The target is a PRD domain-containing protein from Entomospira. An antibody Fv is modelled against a site formed by one of its helices, the following loop and neighboring helical surfaces. All structures and outcomes described here are computed, and none has been measured.

Target sequence: MDRFNVLRSGGVIDRDTYEQLIRILDKLEIHRDLPISDENGSGLMVYLGLMLMRFKRNEVSAPMASELFEEFKVHKSYYSIALEVIEEIEAMIDLHIPESERQYLVANIFTILDPDGKK

Starting Fv: VH: EVQLVESGGGLVKPGGSLRLSCAASGFTFSSRVMHWVRQAPGKGLEWVSSILSESGRTYYADSVKGRFTISRDNSGNSLFLQMNSLRVEDTAVYYCARLNASDYDSNPNDNQANWGQGTLVTVSS VL: QSVLTQTPSASGTPGQRVTISCSGSRSNSGLPFVYWFQQFPGAAPQLLIYRNNKRPSGVPARFSGSKSDTSASLAISGLRSEDEAHYYCAAFDSSTNGFVFGGGTKVTVL

Here is the predicted structure of the unmutated complex.
Amino acid sequence: MDRFNVLRSGGVIDRDTYEQLIRILDKLEIHRDLPISDENGSGLMVYLGLMLMRFKRNEVSAPMASELFEEFKVHKSYYSIALEVIEEIEAMIDLHIPESERQYLVANIFTILDPDGKK
Amino acid sequence: EVQLVESGGGLVKPGGSLRLSCAASGFTFSSRVMHWVRQAPGKGLEWVSSILSESGRTYYADSVKGRFTISRDNSGNSLFLQMNSLRVEDTAVYYCARLNASDYDSNPNDNQANWGQGTLVTVSS
Amino acid sequence: QSVLTQTPSASGTPGQRVTISCSGSRSNSGLPFVYWFQQFPGAAPQLLIYRNNKRPSGVPARFSGSKSDTSASLAISGLRSEDEAHYYCAAFDSSTNGFVFGGGTKVTVL
Repeated sequence: MDRFNVLRSGGVIDRDTYEQLIRILDKLEIHRDLPISDENGSGLMVYLGLMLMRFKRNEVSAPMASELFEEFKVHKSYYSIALEVIEEIEAMIDLHIPESERQYLVANIFTILDPDGKK
Repeated sequence: EVQLVESGGGLVKPGGSLRLSCAASGFTFSSRVMHWVRQAPGKGLEWVSSILSESGRTYYADSVKGRFTISRDNSGNSLFLQMNSLRVEDTAVYYCARLNASDYDSNPNDNQANWGQGTLVTVSS
Repeated sequence: QSVLTQTPSASGTPGQRVTISCSGSRSNSGLPFVYWFQQFPGAAPQLLIYRNNKRPSGVPARFSGSKSDTSASLAISGLRSEDEAHYYCAAFDSSTNGFVFGGGTKVTVL
């Protein structure tokens, strides 16, 4: 939250995008009982904010290196969950998220799911 | 063995107040969205309120907004419902619940939906 | 505020397939995710199906869920006497960030 608020106050993310992101994250937490905290969810919040600002400028991110991205697919059940979360976000924003952005979203969702550091 | 145990129900006159408690054990309470759901005698289920885990943001059904307050104590594994300005139509069994399940946590107790046994609130003159 | 409409009752003999329906009130948006709960007399509800068609661990495969644009169904294949209960659908209501429950369906085993 603190890092995300700095981006908003610095003009990187406008107020409408900030409010939209809070609504998205609350819905994800309620829908999926997804354990989003300030620590594990800050990356997703920042990435989504920057991504939505890119979309307003008709821009997209460069793709992740393929070798790095393939490592997420090894965790098949977590990868499937990440794709479902991305589909929910697409429905909430009523936009298709390009593959290059989806790759980084998977990475940020894995930080919340934490498959290698789980209890 | 996940447990949710509600308490604090009873008989109260219209306009009165009650505070419900729910003691949680057997799962990671602090990381889960918690809900109150009620059921009037012989009637169906009605969602009352939700509280998010770390952010603590709260949401209420229109029928209770302004009168009920949900809260949680994560260190004490406890969920609460403060009910003020009670009305006859608030008469119900009140359940503490996790409504959703998942398949992403390695601990099966953290993946389950759970309901407590309920506590009866009767609002009658 | 969203409303979920359920068939009020359903019945069958042991071994039959029984289907329960649940429909939303908003014509221009589908049900987002549908949950099904089972409640025996005098007991708390239990989750039977989450996010349209997923079964929690321990729920028999004879229970299945499905969803279309504006409606959802719970099917009970191979009906058994212990399936006699009330069944509630629920969905997330994005306008309130809360849940809405259907009115419930009483399943009777003849």

Binder residues are marked HC (heavy chain) or LC (light chain), and unmarked residues belong to the target. Numbering is sequential along each chain.

At the start, HC Leu52, HC Tyr59, LC Phe92 and LC Phe99 surround Ile30. HC Arg57 pairs with Asp26, and HC Tyr104 lies against Leu34, Pro35, Tyr78, Ile81 and Leu113.

## Variant 1

Predicted affinity after HC S31E and HC L52T stands far below that of the starting design. HC Ser31 originally grazes Asp33 and Pro35, while HC Leu52 rests against Asp26, Glu29 and Ile30. The variant cannot be placed reliably, so neither swap can be singled out.

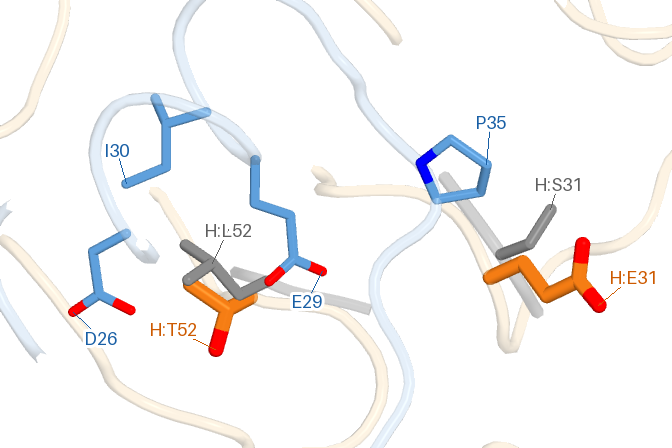
HC L52T and HC S31E near Asp26, Glu29, Ile30 and Pro35, with old side chains gray, new ones orange and target residues blue. The close-ups each come from a single predicted structure, whose polar contacts are dashed; the text goes by what most predictions agree on, which may be fewer bonds.

## Variant 2

Next to the starting design, the variant with HC L52K and HC R57V is predicted to bind far worse. Valine cannot keep the salt bridge from HC Arg57 to Asp26 and may not reach Ile22. This could contribute, although the new binding geometry is uncertain.

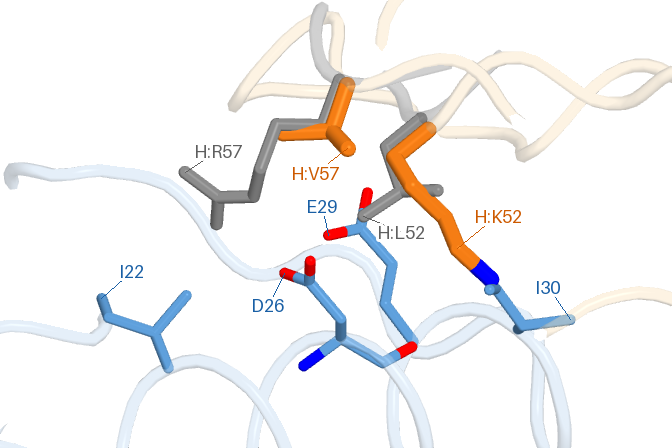
HC L52K and HC R57V, overlaid on the earlier pose, with Ile22, Asp26, Glu29 and Ile30.

## Variant 3

Combining HC R57N with HC Y59W likely disfavors complex formation strongly. Both original residues engage Asp26, through a salt bridge and a hydrogen bond respectively. No dependable arrangement emerges, but losing both the charge and the hydroxyl plausibly leaves that carboxylate poorly partnered.

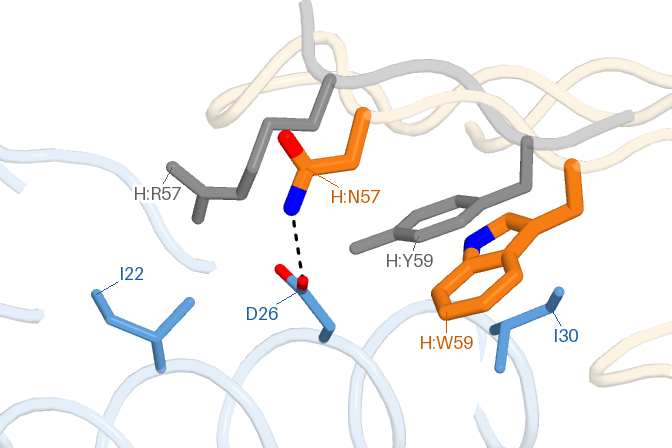
HC R57N and HC Y59W beside Ile22, Asp26 and Ile30.

## Variant 4

Computed affinity after HC L52T and HC N100R falls far below that of the starting design. Besides shortening HC Leu52, the pair replaces HC Asn100, which hydrogen-bonds to the His31 backbone and lies against Arg32. An arginine there might repel Arg32, but the complex is too uncertain to confirm this.

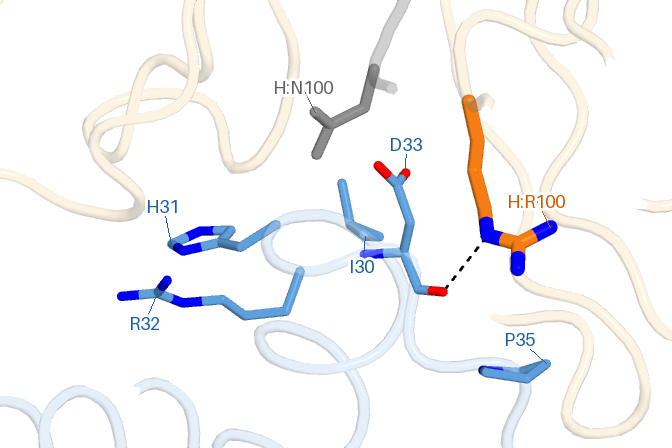
HC N100R among Ile30, His31, Arg32, Asp33 and Pro35.

## Variant 5

Compared with the starting design, the variant with HC L52F and HC R98N is expected to bind much more weakly. Phenylalanine adds bulk where HC Leu52 meets the target helix, whereas HC Arg98 only brushes Asp33. With no reliable placement, the cause remains open.

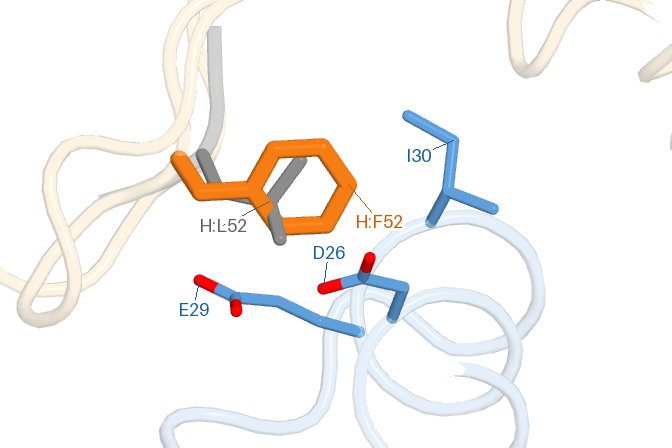
HC L52F facing Asp26, Glu29 and Ile30.

## Variant 6

Pairing HC S31D with HC Y59H likely disfavors complex formation. HC His59 loses the tyrosine's hydrogen bond to Asp26 and most of its contact with Ile30, presumably through shorter reach. HC Asp31 only skims Asp33. HC Val33 gains contact with Ile30, apparently without compensating.

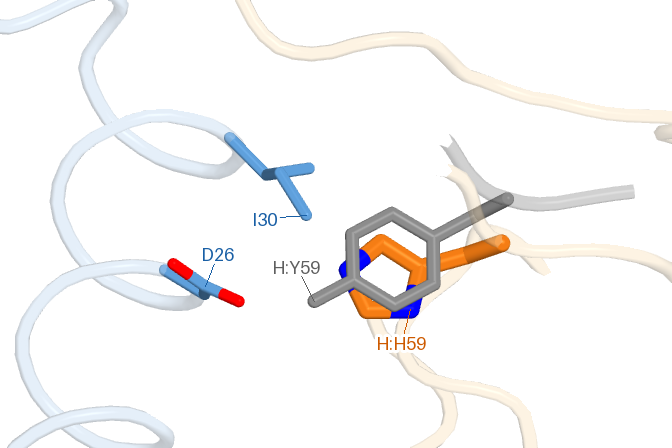
HC Y59H beside Asp26 and Ile30.

## Variant 7

Predicted affinity after HC D110W and LC N97Q stands about level with that of the starting design. LC Gln97 reaches Arg23 and hydrogen-bonds to its backbone, where asparagine merely grazed Lys27 and Ile30. HC Trp110 brushes Asp33 from a position that had no stable contact. These additions bring no clear benefit, and the starting design remains the best design so far.

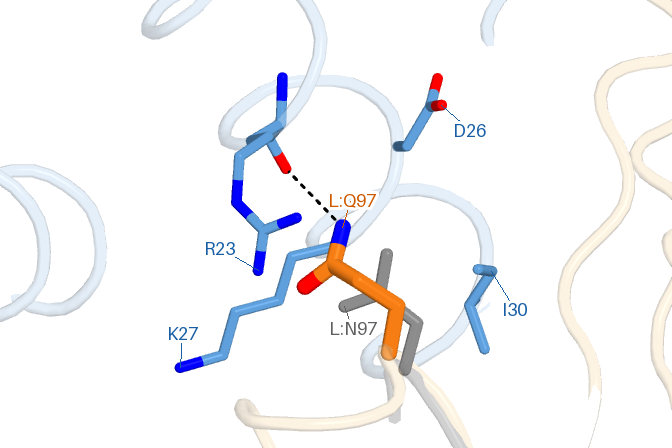
LC N97Q near Arg23, Asp26, Lys27 and Ile30.

## Variant 8

Next to the starting design, the variant with HC E54R and LC S94Y is predicted to bind better. HC Glu54 sat near the like-charged Asp38, whereas arginine forms a salt bridge with it and a hydrogen bond to the Ile36 backbone. LC Ser94 scarcely reached Lys27. Tyrosine lies against Lys27, Glu88 and Met92, hydrogen-bonding to Glu88 and, through its backbone, to Lys27.

Better charge matching, broader packing or both could explain the gain. Both swaps are carried forward in the best design so far.

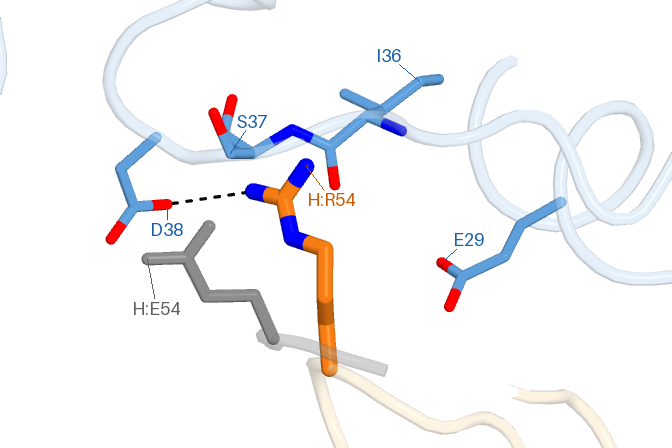
HC E54R with Glu29, Ile36, Ser37 and Asp38.

## Variant 9

Adding HC H35Y and HC S50V likely disfavors complex formation. Both positions go from glancing to close contact with Ile30, and HC Tyr35 hydrogen-bonds to its backbone. However, LC Tyr94 loses its backbone hydrogen bond to Lys27 and LC Phe99 leaves His31, although LC Asn97 gains contact with Lys27. Extra bulk around Ile30 may disturb the neighboring light-chain fit.

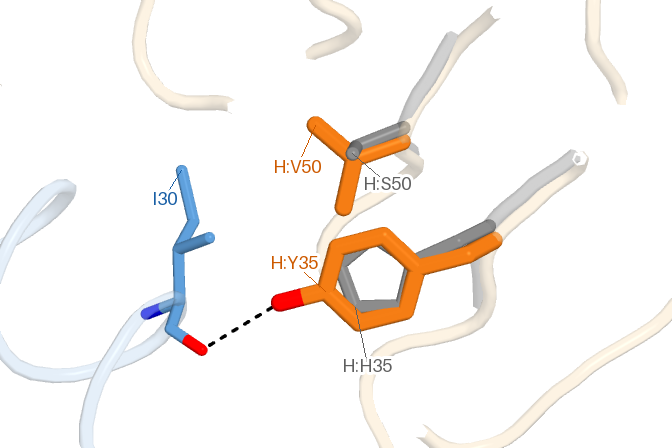
HC H35Y and HC S50V around Ile30.

## Variant 10

Modelled affinity after HC L52R and LC Y94D stands below that of the best design so far. HC Arg52 forms a salt bridge with Asp26 but gives up Ile30, as does HC Tyr59. LC Asp94 pairs with Lys27 but lacks the tyrosine's contacts with Glu88 and Met92. The new charge pairs seem not to repay the lost packing.

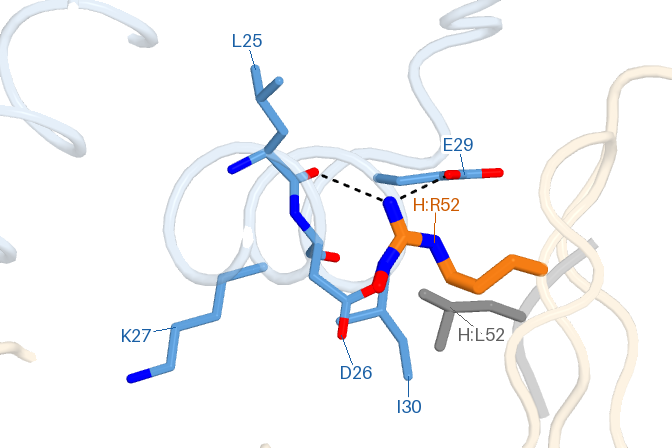
HC L52R near Asp26, Lys27, Glu29 and Ile30.

## Variant 11

Relative to the best design so far, the variant with HC R57D and HC Y104Q is predicted to bind far worse. HC Asp57 puts a negative charge beside Asp26 in place of a salt bridge. HC Gln104 meets Tyr78 but loses the ring's contacts with Leu34, Pro35, Ile81 and Leu113, and the Fv shifts on the target. Repulsion and lost hydrophobic contact may both contribute.

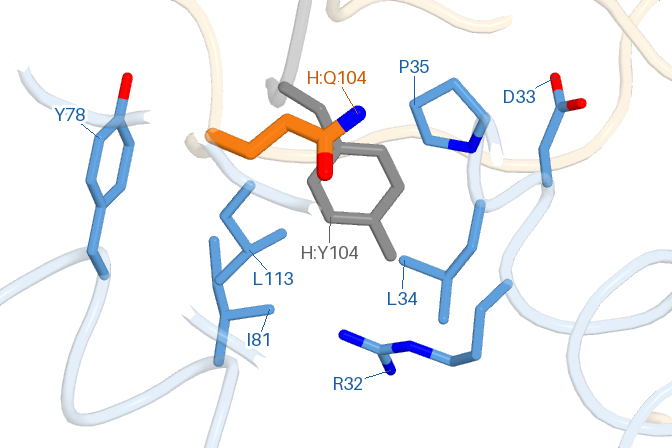
HC Y104Q among Leu34, Pro35, Tyr78, Ile81 and Leu113.

## Variant 12

Together, HC V33K and HC L52H likely disfavor complex formation by a wide margin. Both original aliphatic side chains lie against Glu29 and Ile30. Larger, polar replacements may fit this space poorly, but there is no trustworthy geometry to show how.

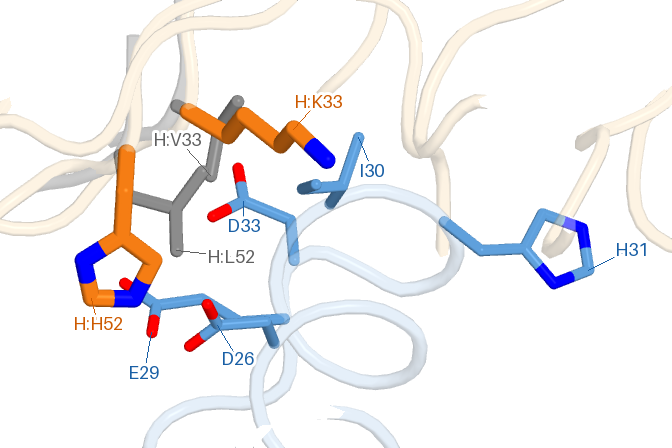
HC L52H and HC V33K, overlaid on the earlier pose, with Asp26, Glu29, Ile30, His31 and Asp33.

## Variant 13

Expected affinity after HC S50D and LC K54F is roughly level with that of the best design so far. HC Asp50 meets Ile30 more closely than serine did, while LC Phe54 gives up the lysine's salt bridge to Glu84 and finds no lasting partner. Backbone hydrogen bonds from HC Val33 and HC Ser53 also disappear, so the contacts do not readily explain the tie. Neither swap is kept.

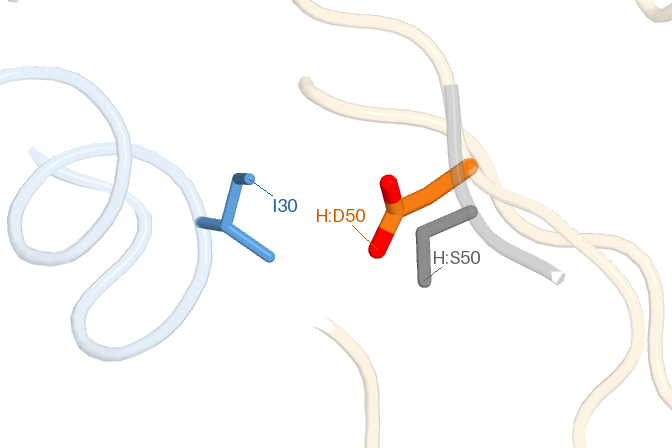
HC S50D beside Ile30.

## Variant 14

Next to the best design so far, the variant with HC R32H and HC L52T is predicted to bind better. HC His32 rests against Asp33 and hydrogen-bonds to it, where arginine had only marginal contact. HC Thr52 retains only Glu29 among the leucine's partners. HC Arg57 gains a salt bridge to Glu29, while HC Ser53 and HC Tyr59 lose hydrogen bonds to Glu29 and Asp26 respectively.

Both swaps are kept. HC L52T also appears in variants 1 and 4, so its accompanying swaps or the changed background probably account for the difference.

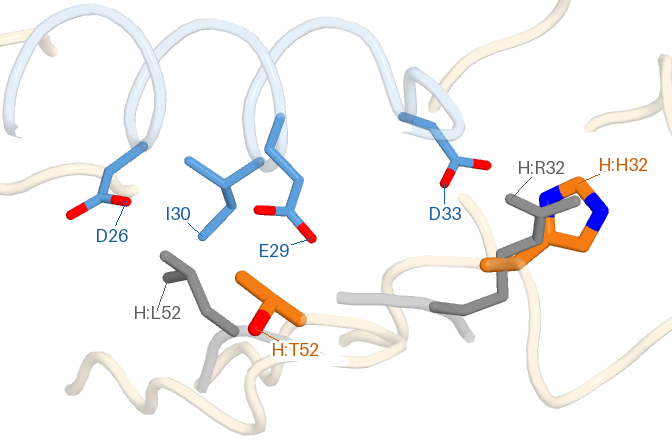
HC L52T and HC R32H with Asp26, Glu29, Ile30 and Asp33.

## The resulting design

Variant 14 is the best overall, with predicted binding far better than at the start. It carries HC R32H, HC L52T, HC E54R and LC S94Y.

Final Fv: VH: EVQLVESGGGLVKPGGSLRLSCAASGFTFSSHVMHWVRQAPGKGLEWVSSITSRSGRTYYADSVKGRFTISRDNSGNSLFLQMNSLRVEDTAVYYCARLNASDYDSNPNDNQANWGQGTLVTVSS VL: QSVLTQTPSASGTPGQRVTISCSGSRSNSGLPFVYWFQQFPGAAPQLLIYRNNKRPSGVPARFSGSKSDTSASLAISGLRSEDEAHYYCAAFDYSTNGFVFGGGTKVTVL

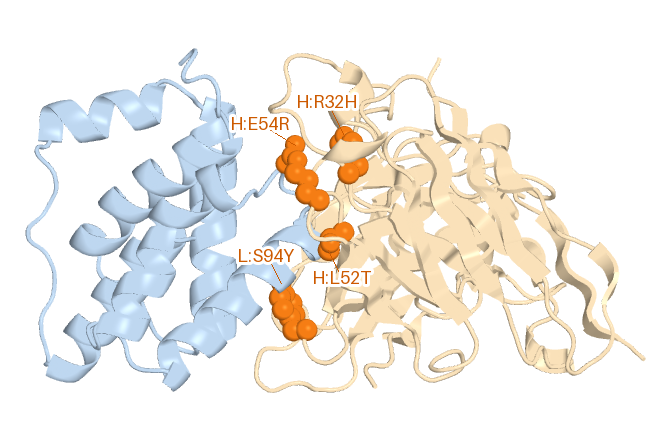
The final complex, with the target pale blue, the binder pale orange and side chains that differ from the start as orange spheres.

The predictions favor a compact nonpolar and aromatic surface around Ile30 and His31, supplied by HC Val33, HC Tyr59, LC Phe33, LC Tyr35, LC Phe92 and LC Phe99, with HC Asn100 hydrogen-bonding to the His31 backbone. They also favor aromatic rings on the flanks: HC Tyr104 against Tyr78, Ile81 and Leu113, and LC Tyr94 against Lys27, Glu88 and Met92.

The target's acidic residues appear to suit a positive charge at HC 57, facing Asp26 and Glu29, and a hydrogen-bonding partner at HC 32, facing Asp33. The role of HC Arg54 is less certain, because its contacts do not persist in the final model.

Since the swaps come in pairs, these preferences are inferences. The predictions argue against replacing HC Arg57 or the interface tyrosines, crowding Ile30, and placing long basic or aromatic side chains at HC 52, where leucine or, in a suitable context, threonine is favored.